User: One face of this target presents strands flanked by loops. It offers acidic side chains, threonines, a few aromatics and several prolines, and a small helical binder lies across it. The target is proteinase inhibitor I36 SMPI from Streptomycetaceae, and the binder is a 69-residue minibinder. Here are the two chains.

Target sequence: MRTTTPATMLTAATLAAATVLLPTAAPAAGAAAVPRGTCGPGELCLWGKPDYRGARQTHELFRVEIQNCVPLPPGTDAQSLVNRLGRPVTTYQSDECEETGEFETYPGDGTWIPQSPHRVRAFKVWER
Starting binder sequence: QNKELEKIAEKQKKKFLKYLKKGDKKKAKKAIRKLHKALVENADRENFNEILFKKFQLMNALYRAKFLQ

Predicted complex (target, then binder):
Amino acid sequence: MRTTTPATMLTAATLAAATVLLPTAAPAAGAAAVPRGTCGPGELCLWGKPDYRGARQTHELFRVEIQNCVPLPPGTDAQSLVNRLGRPVTTYQSDECEETGEFETYPGDGTWIPQSPHRVRAFKVWER
Amino acid sequence: QNKELEKIAEKQKKKFLKYLKKGDKKKAKKAIRKLHKALVENADRENFNEILFKKFQLMNALYRAKFLQ
């Protein structure tokens, strides 16, 4: 949870080992850790629990409005996601994509996020 | 890498650190938002800059640690 200053960059932590709680994507689940009903090309897949578990929802590139706020269905949120849209995606804690709350952007194809730093209630897909 | 984007990123990083140290939550968040806007508006260029996106993510993490605990 705590990540202090970029001490991660500084040897000042040589003694302190602010070894921190990086989410060690390390040897997490077995291989792939991609559940049945995996996330295909052109899709953004979100799960209600970390590690691609729980209720899954899929949003297809050709159905989402690019650069517009797409709220998740009422009463749902997500804590893990796979971005295979081929476009950057911003996830928001706000169901109105307000940047006063938490938000995070995951660029690139094939981004696998086993633990979102916030509960996701909406997202935006950016042009290319 | 796009030199103009890197200049924007450096400017916003300096502002962010300044306001983070001052405890100015609104201005620190504003710097994050300005960097984010520049990054997403330039994401479709050949200079898709993973390094700068990671800097944005780090700024978010520092903001979270300082203001949202």
């Amino acid at each position: 949870m705590r990540t202090t200053t970029p001490a991660t960059m500084l040897t000042a932590a040589t003694l302190a080992a602010a070894t921190v709680l990086l989410p060690t994507a390390a040897p997490a689940a077995g291989a792939a850790a991609v559940p049945r009903g995996t996330c295909g090309p052109g899709e953004l897949c979100l799960w209600g629990k970390p590690d691609y578990r729980g209720a899954r929802q899929t949003h297809e590139l050709f159905r989402v409005e690019i650069q517009n706020c797409v709220p998740l269905p009422p009463g749902t949120d997500a804590q893990s996601l796979v971005n295979r849209l081929g476009r950057p995606v911003t996830t928001y804690q706000s169901d109105e994509c307000e940047e006063t709350g938490e938000f995070e952007t995951y660029p690139g194809d094939g981004t696998w996020i086993p633990q979102s730093p916030h509960r996701v209630r909406a997202f935006k897909v950016w042009e290319r | 890498q796009n030199k103009e984007l890197e200049k924007i990123a450096e400017k916003q990083k300096k502002k962010f650190l300044k306001y983070l140290k001052k405890g100015d939550k609104k201005k620190a968040k504003k710097a994050i938002r300005k960097l984010h806007k520049a990054l997403v508006e330039n994401a479709d260029r050949e200079n898709f800059n993973e390094i700068l996106f990671k800097k944005f993510q780090l700024m978010n993490a520092l903001y979270r640690a300082k203001f949202l605990q």

How does the binder sit there before anything is changed?

Advisor: It uses two helices. On helix 2, K29 reaches the target's T100 and G101, R33 forms a salt bridge with the target's E99, H36 hydrogen-bonds to T90 and T105, and V40 packs against W126. On helix 3, F48 and F53 lie near prolines P88 and P107, F56 and Q57 meet the strand around F103 to T105, N60 hydrogen-bonds at F103 and E104, and R64 pairs with the acidic E102 and E104. L68 rests on E102, and D44, in the loop between the helices, sits against R128. All of this is computed, not measured: a model predicts each complex and judges from it how binding changes. The starting design is the first reference, and a mutant replaces it only if it is predicted to bind better.

User: I'm working through a panel of mutants of this binder. Does F48→D make it stick better to the target?

Advisor: No, it is predicted to make binding much worse. In the reference, F48 on helix 3 packs against the target's P88 and P107. With aspartate there, the model no longer settles on a reliable placement for the binder. A likely reason is that a small, charged side chain is a poor substitute for a large aromatic one beside two prolines. The reference keeps F48.

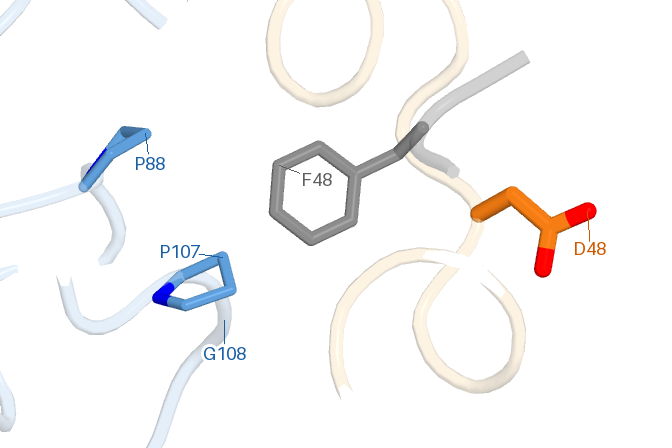
Close-up of F48→D near target residues P88, P107 and G108, with the old side chain in gray, the new one in orange and the target in blue; the mutant is laid onto the reference's pose. Here and below, any dashes link polar atoms that lie close in one sampled model; the text follows the consensus of the predictions, so the two can differ.

User: Is R64→I harmful or helpful to the complex with the target?

Advisor: Harmful, and by a wide margin in the prediction. R64, toward the far end of helix 3, packs on the target's E102 and P117 and forms salt bridges with E102 and E104. Isoleucine is bulky enough to fill space but carries no charge, so it cannot pair with either glutamate. That loss probably matters, since the mutant has no dependable modelled pose. R64 stays.

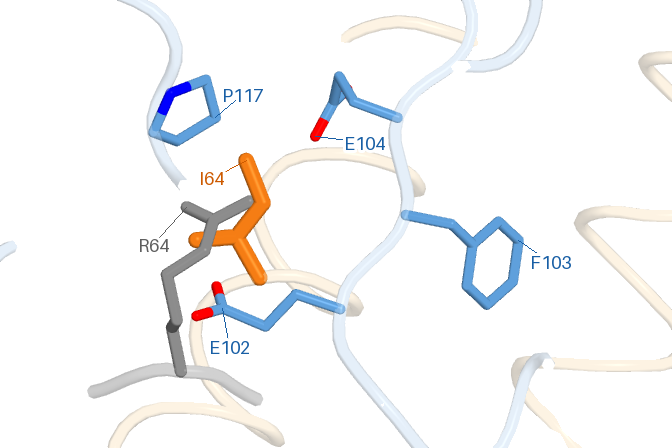
Close-up of R64→I, laid onto the reference's pose, with target residues E102, F103, E104 and P117.

User: Evaluate how D44→E affects this binder compared with the reference.

Advisor: It probably underperforms the reference, and the predicted drop is large. D44 sits in the loop between helices 2 and 3, against the target's R128. Glutamate has the same negative charge on a slightly longer side chain, so it should still suit an arginine. The mutant nevertheless loses its well-defined pose, and the contacts don't explain why. The reference is unchanged.

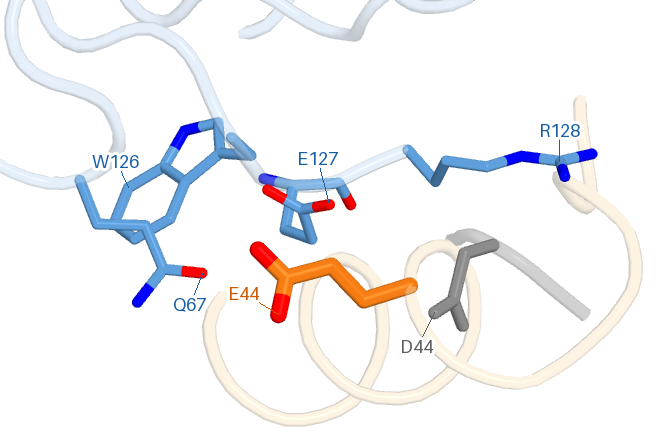
Close-up of D44→E, laid onto the reference's pose, with target residues Q67, W126, E127 and R128.

User: Classify the N60→K mutant as affinity-enhancing, affinity-reducing or neutral toward the target.

Advisor: Affinity-reducing, strongly so by prediction. N60, in the middle of helix 3's contact surface, hydrogen-bonds to the backbone of the target's F103 and to E104. Lysine's positive charge might seem welcome beside E104, yet the model finds no trustworthy placement for this mutant. Lysine is longer and lacks asparagine's amide group, so it may not be able to stand in for those paired hydrogen bonds. N60 remains in the reference.

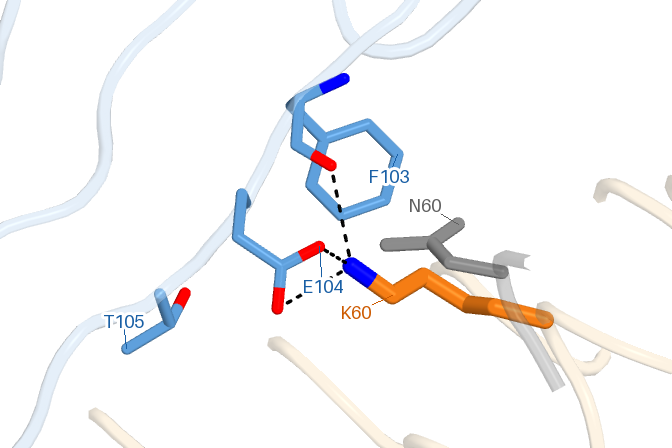
Close-up of N60→K with target residues F103, E104 and T105.

User: Is R64→A harmful or helpful?

Advisor: Harmful, apparently: predicted binding is plainly worse. The arginine's packing on E102 and P117 and its salt bridges with E102 and E104 all go, and A64 makes no lasting contact with the target. Alanine is small and uncharged, so the probable cost is the lost pairing with the two glutamates. The reference still has R64.

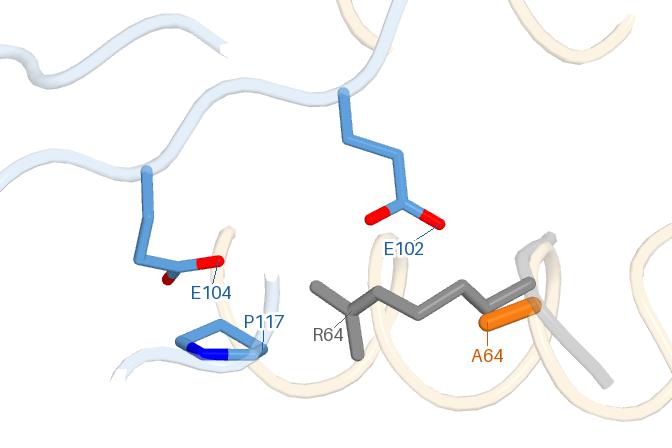
Close-up of R64→A with target residues E102, E104 and P117.

User: Would F48→A help or hurt the interaction with the target?

Advisor: Help, according to the prediction, which puts it clearly ahead. That is surprising, because F48's packing on P88 and P107 disappears and A48 has no steady contact of its own. Elsewhere, the binder's H36 now packs on T105, Q57 on Y106 and N60 on E104, while H36 loses its hydrogen bond to T90. These are modest exchanges, and they don't clearly account for the gain. The new reference carries A48.

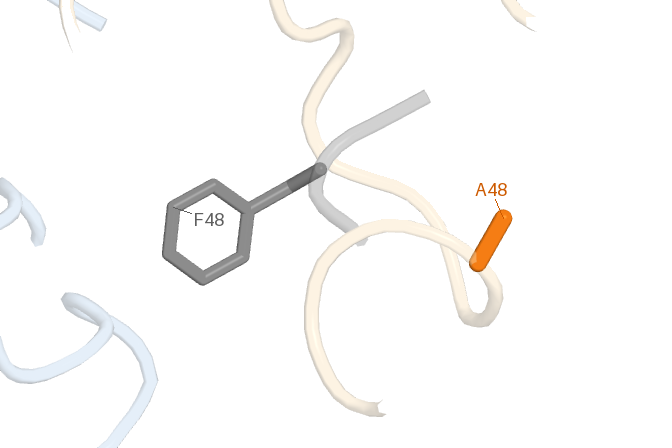
Close-up of F48→A, with the old binder laid onto the new pose and no target residue close enough to be drawn.

User: Does F53→L + L58→P make the binder stick better to the target?

Advisor: Yes, the pair is predicted to improve binding. Both positions are on helix 3. F53 touches P88, T105, Y106 and P107 in the reference, whereas L53 keeps only P107. Position 58 has no steady target contact before or after.

Around them, K29 gains a hydrogen bond to the backbone of E99, H36 regains one to T90, and A43 packs on P88. F56 gives up its packing on E104 and T105. The binder's E50 also no longer sits close to the target's D109, and easing that repulsion between like charges may contribute. The replacements come together, so neither can be credited alone. Both are carried forward alongside A48.

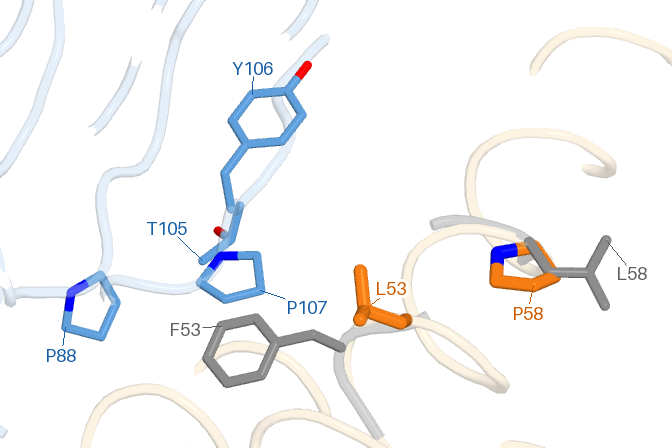
Close-up of F53→L + L58→P with target residues P88, T105, Y106 and P107.

User: Is K29→M + N60→Y harmful or helpful to the complex with the target?

Advisor: Harmful, with a large predicted loss. In the reference, K29 on helix 2 hydrogen-bonds to the backbone of E99 and G101 and packs on T100 and F103, while N60 on helix 3 hydrogen-bonds to the backbone of F103 and to E104. The double mutant has no pose the model can stand behind. Methionine cannot make lysine's hydrogen bonds, which is one plausible cause, but the much bulkier tyrosine arrives at the same time and the two effects can't be separated. The reference keeps K29 and N60.

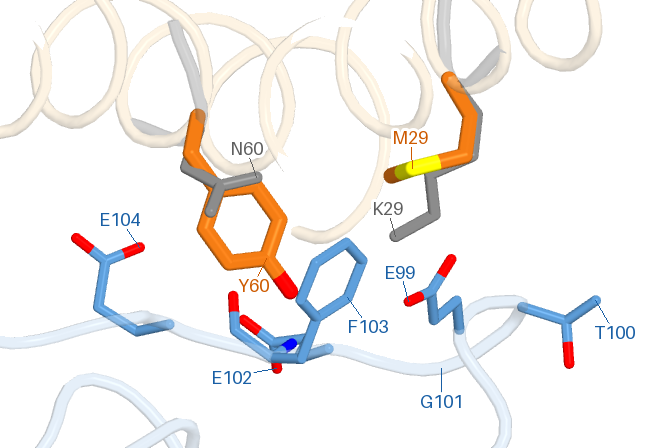
Close-up of K29→M + N60→Y, laid onto the reference's pose, with target residues E99, T100, G101, E102, F103 and E104.

User: Evaluate how N60→Q affects this binder compared with the reference.

Advisor: It probably falls far short of the reference. Glutamine has the same amide group as asparagine, so it could in principle form the same kinds of hydrogen bond to F103's backbone and to E104. It is also longer, and the model cannot place the mutant with any assurance. The inference is that this spot is sensitive to side-chain length as well as to polarity. N60 stays in place.

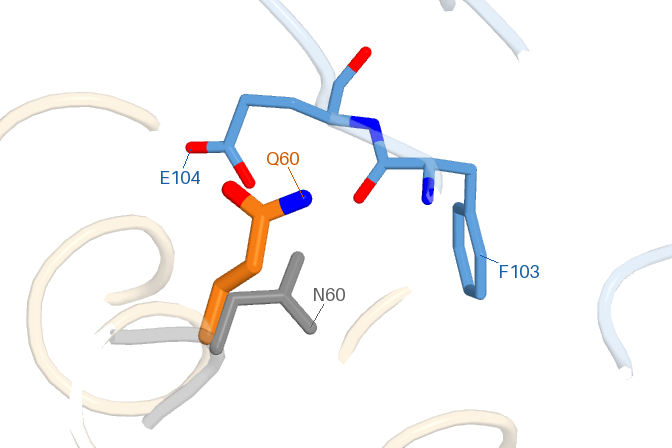
Close-up of N60→Q, laid onto the reference's pose, with target residues F103 and E104.

User: Classify the K29→E + R33→M mutant as affinity-enhancing, affinity-reducing or neutral toward the target.

Advisor: Affinity-reducing, and severely so in the prediction. K29 holds the backbone of E99 and G101 and packs on T100 and F103. R33, also on helix 2, packs on E99 and forms a salt bridge with it. The mutant removes both positive charges and adds a negative one near the target's E99, and its modelled pose is unreliable. Lost attraction and new repulsion probably both play a part, though the pair doesn't show which replacement costs more. Neither is kept.

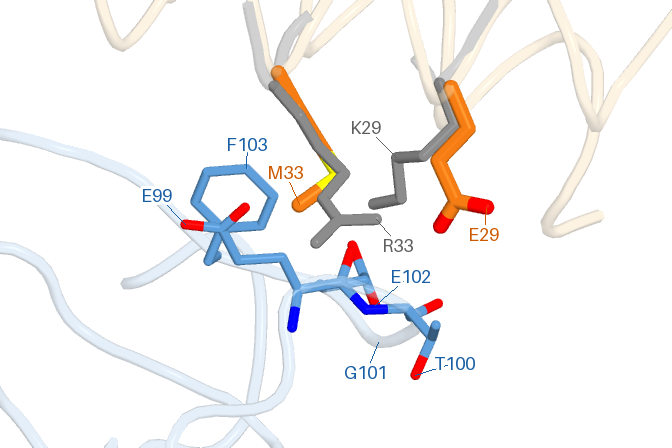
Close-up of K29→E + R33→M, laid onto the reference's pose, with target residues E99, T100, G101, E102 and F103.

User: Is E41→R harmful or helpful?

Advisor: Harmful, apparently, and the predicted loss is large. E41 lies on helix 2 but has no steady contact with the target, so there is no interaction to point to. Arginine reverses the charge and adds length, and the model then fails to settle on a pose. The contacts don't say why. E41 remains.

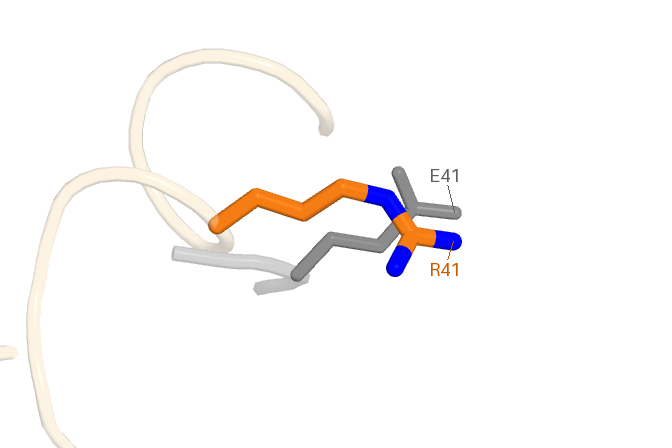
Close-up of E41→R, laid onto the reference's pose, with no target residue close enough to be drawn.

User: Would R33→K help or hurt the interaction with the target?

Advisor: Neither, really: predicted binding is about the same. R33 packs on the target's E99 and forms a salt bridge with it. K33 still packs there, although the salt bridge is no longer seen. Elsewhere, the binder's R64 gains a salt bridge with E104. Lysine keeps the positive charge beside an acidic residue, which may be why so little changes. With no predicted gain, the reference keeps R33.

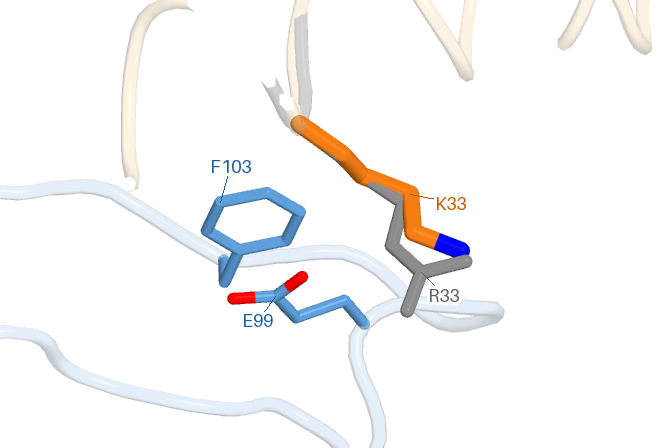
Close-up of R33→K with target residues E99 and F103.

User: Does Q57→Y + R64→Q make the binder stick better to the target?

Advisor: No, it is predicted to make binding much worse. On helix 3, Q57 packs on E104 and hydrogen-bonds to it and to the backbone of T105. R64 forms a salt bridge with E102 and packs on P117. The double mutant is left without a convincing pose. Glutamine is polar but uncharged, so it cannot replace arginine's salt bridge, and that is a likely part of the loss. How much Q57→Y adds remains unknown. Both original residues stay.

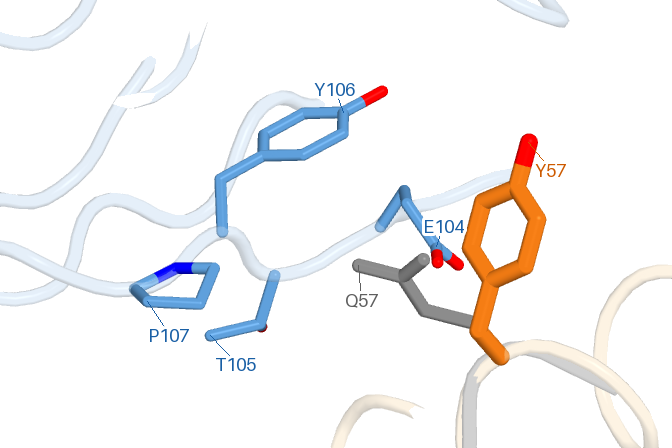
Close-up of Q57→Y + R64→Q, laid onto the reference's pose, with target residues E104, T105, Y106 and P107.

User: Is V40→A harmful or helpful to the complex with the target?

Advisor: Harmful, by a large predicted margin. V40, on helix 2, packs against the target's W126. Alanine is also nonpolar but smaller, so it probably covers less of that broad aromatic side chain. The model finds no secure placement for the mutant, and V40 is retained.

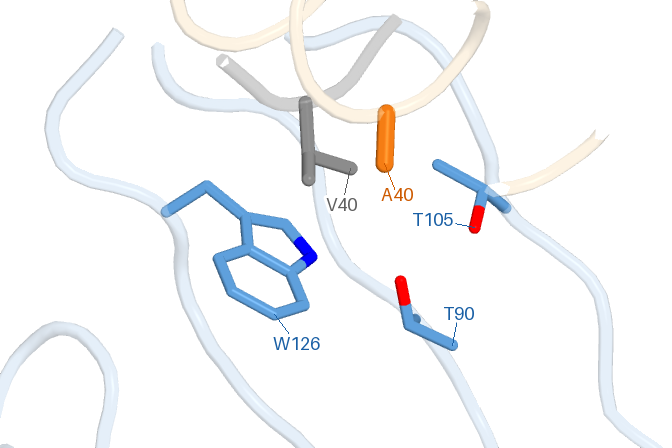
Close-up of V40→A, laid onto the reference's pose, with target residues T90, T105 and W126.

User: Evaluate how A48→F affects this binder compared with the reference.

Advisor: It probably outperforms the reference. A48 has no steady target contact, while F48 packs on P88, a reasonable match between an aromatic and a proline. R64 also packs on E102 and gains a salt bridge with E104. In exchange, H36 loses its packing on T105, A43 on P88 and N49 on P107.

This reverses the earlier F48→A, which was itself predicted to help. The surroundings differ now, with L53 and P58 in place, so the preference at position 48 seems to depend on its neighbors, though the contacts don't show how. The new reference has F48, L53 and P58.

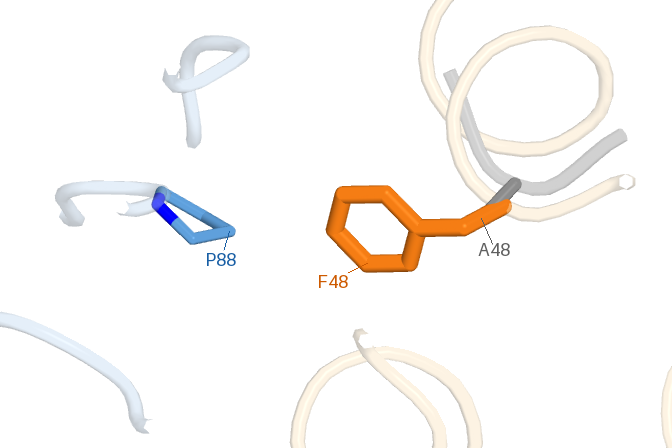
Close-up of A48→F with target residue P88.

User: Classify the V40→E mutant as affinity-enhancing, affinity-reducing or neutral toward the target.

Advisor: Affinity-reducing, strongly so by prediction. E40 still packs on the target's W126, and the binder's H36, L39 and A43 now pack there too. More contact doesn't rescue it. E40 also brings a negative charge close to the target's E99, and that repulsion, together with the loss of a nonpolar side chain against W126, is a reasonable explanation. V40 stays.

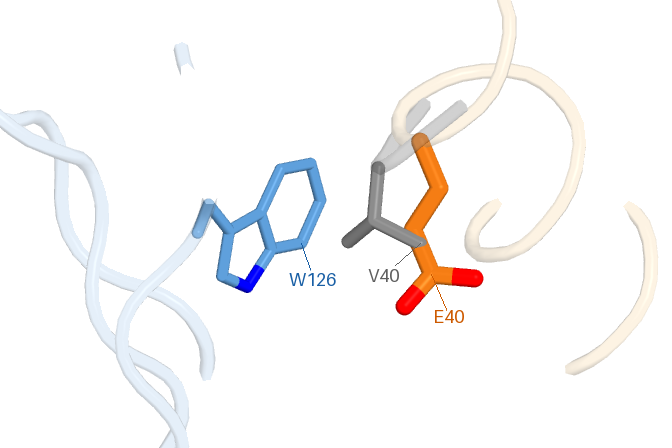
Close-up of V40→E with target residue W126.

User: Is N60→W + L68→Y harmful or helpful?

Advisor: Harmful, apparently, with binding predicted to be plainly worse. W60 keeps the hydrogen bond to the backbone of F103 and adds packing on E102 and F103. Y68, near the end of helix 3, packs on E102 just as L68 does.

Nearby, R64 swaps its packing on E102 for a salt bridge with it and hydrogen-bonds to the backbone of F103, while K29 trades packing on T100 for a hydrogen bond to that residue's backbone. On contacts alone this looks no poorer, so they don't explain the result, and the pair doesn't reveal which replacement is responsible. N60 and L68 are kept.

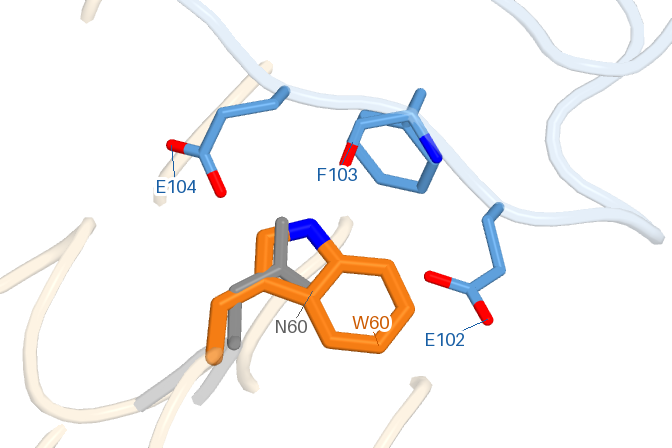
Close-up of the N60→W replacement with target residues E102, F103 and E104.

User: Would R64→G help or hurt the interaction with the target?

Advisor: Hurt, and badly, according to the prediction. R64 packs on E102 and P117 and forms a salt bridge with E104. Glycine has no side chain to do any of this, and the model can't assign the mutant a firm pose. The missing positive charge next to the target's glutamates is the likeliest cause. The reference keeps R64.

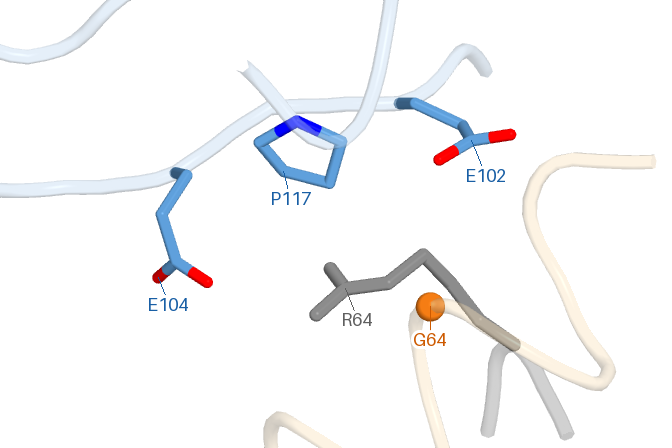
Close-up of R64→G, laid onto the reference's pose, with target residues E102, E104 and P117.

User: So which design comes out on top, and how does it differ from the start?

Advisor: The best is the reference with F48, L53 and P58. Since position 48 is back to phenylalanine, it differs from the starting design only by F53→L and L58→P, and it is predicted to bind far better.

Final binder sequence: QNKELEKIAEKQKKKFLKYLKKGDKKKAKKAIRKLHKALVENADRENFNEILLKKFQPMNALYRAKFLQ

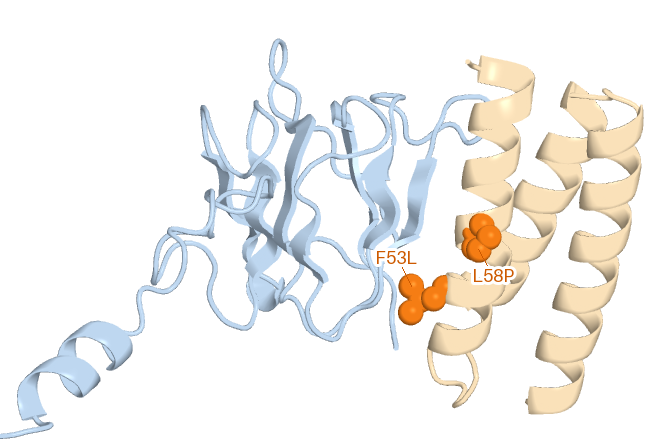
The whole final complex, with the target in pale blue, the binder in pale orange and the side chains that differ from the start as orange spheres.

User: What does this target want from a binder, then?

Advisor: Above all, the predictions favor positive charge facing its acidic residues. At position 64, arginine serves E102 and E104 best: isoleucine, alanine and glycine all lose ground, as does glutamine when paired with Q57→Y. At position 33, beside E99, lysine does about as well as arginine, so charge seems to matter more there than the exact side chain. K29 looks valuable for its hydrogen bonds to the target's backbone, but its replacements are only seen in pairs, so that lesson is tentative.

Position 60 favors asparagine, a short amide that reaches the backbone of F103. Lysine and glutamine are both predicted to be much worse, and tyrosine and tryptophan also appear only in losing pairs. Position 40 favors a nonpolar side chain of valine's size against W126, since alanine and glutamate both fall well behind.

Near the prolines, the advice depends more on context. Aspartate at 48 is disfavored, while alanine and phenylalanine each look better in different surroundings, with phenylalanine preferred once L53 and P58 are present. Those two are favored as a pair, and their separate shares are unknown. D44 and E41 are best left alone, even though the contacts don't explain their sensitivity.

What to avoid is negative charge near E99, uncharged side chains in place of R64, and the assumption that more contacts mean tighter binding. All of this is computed, and whether any of these designs really binds remains unknown.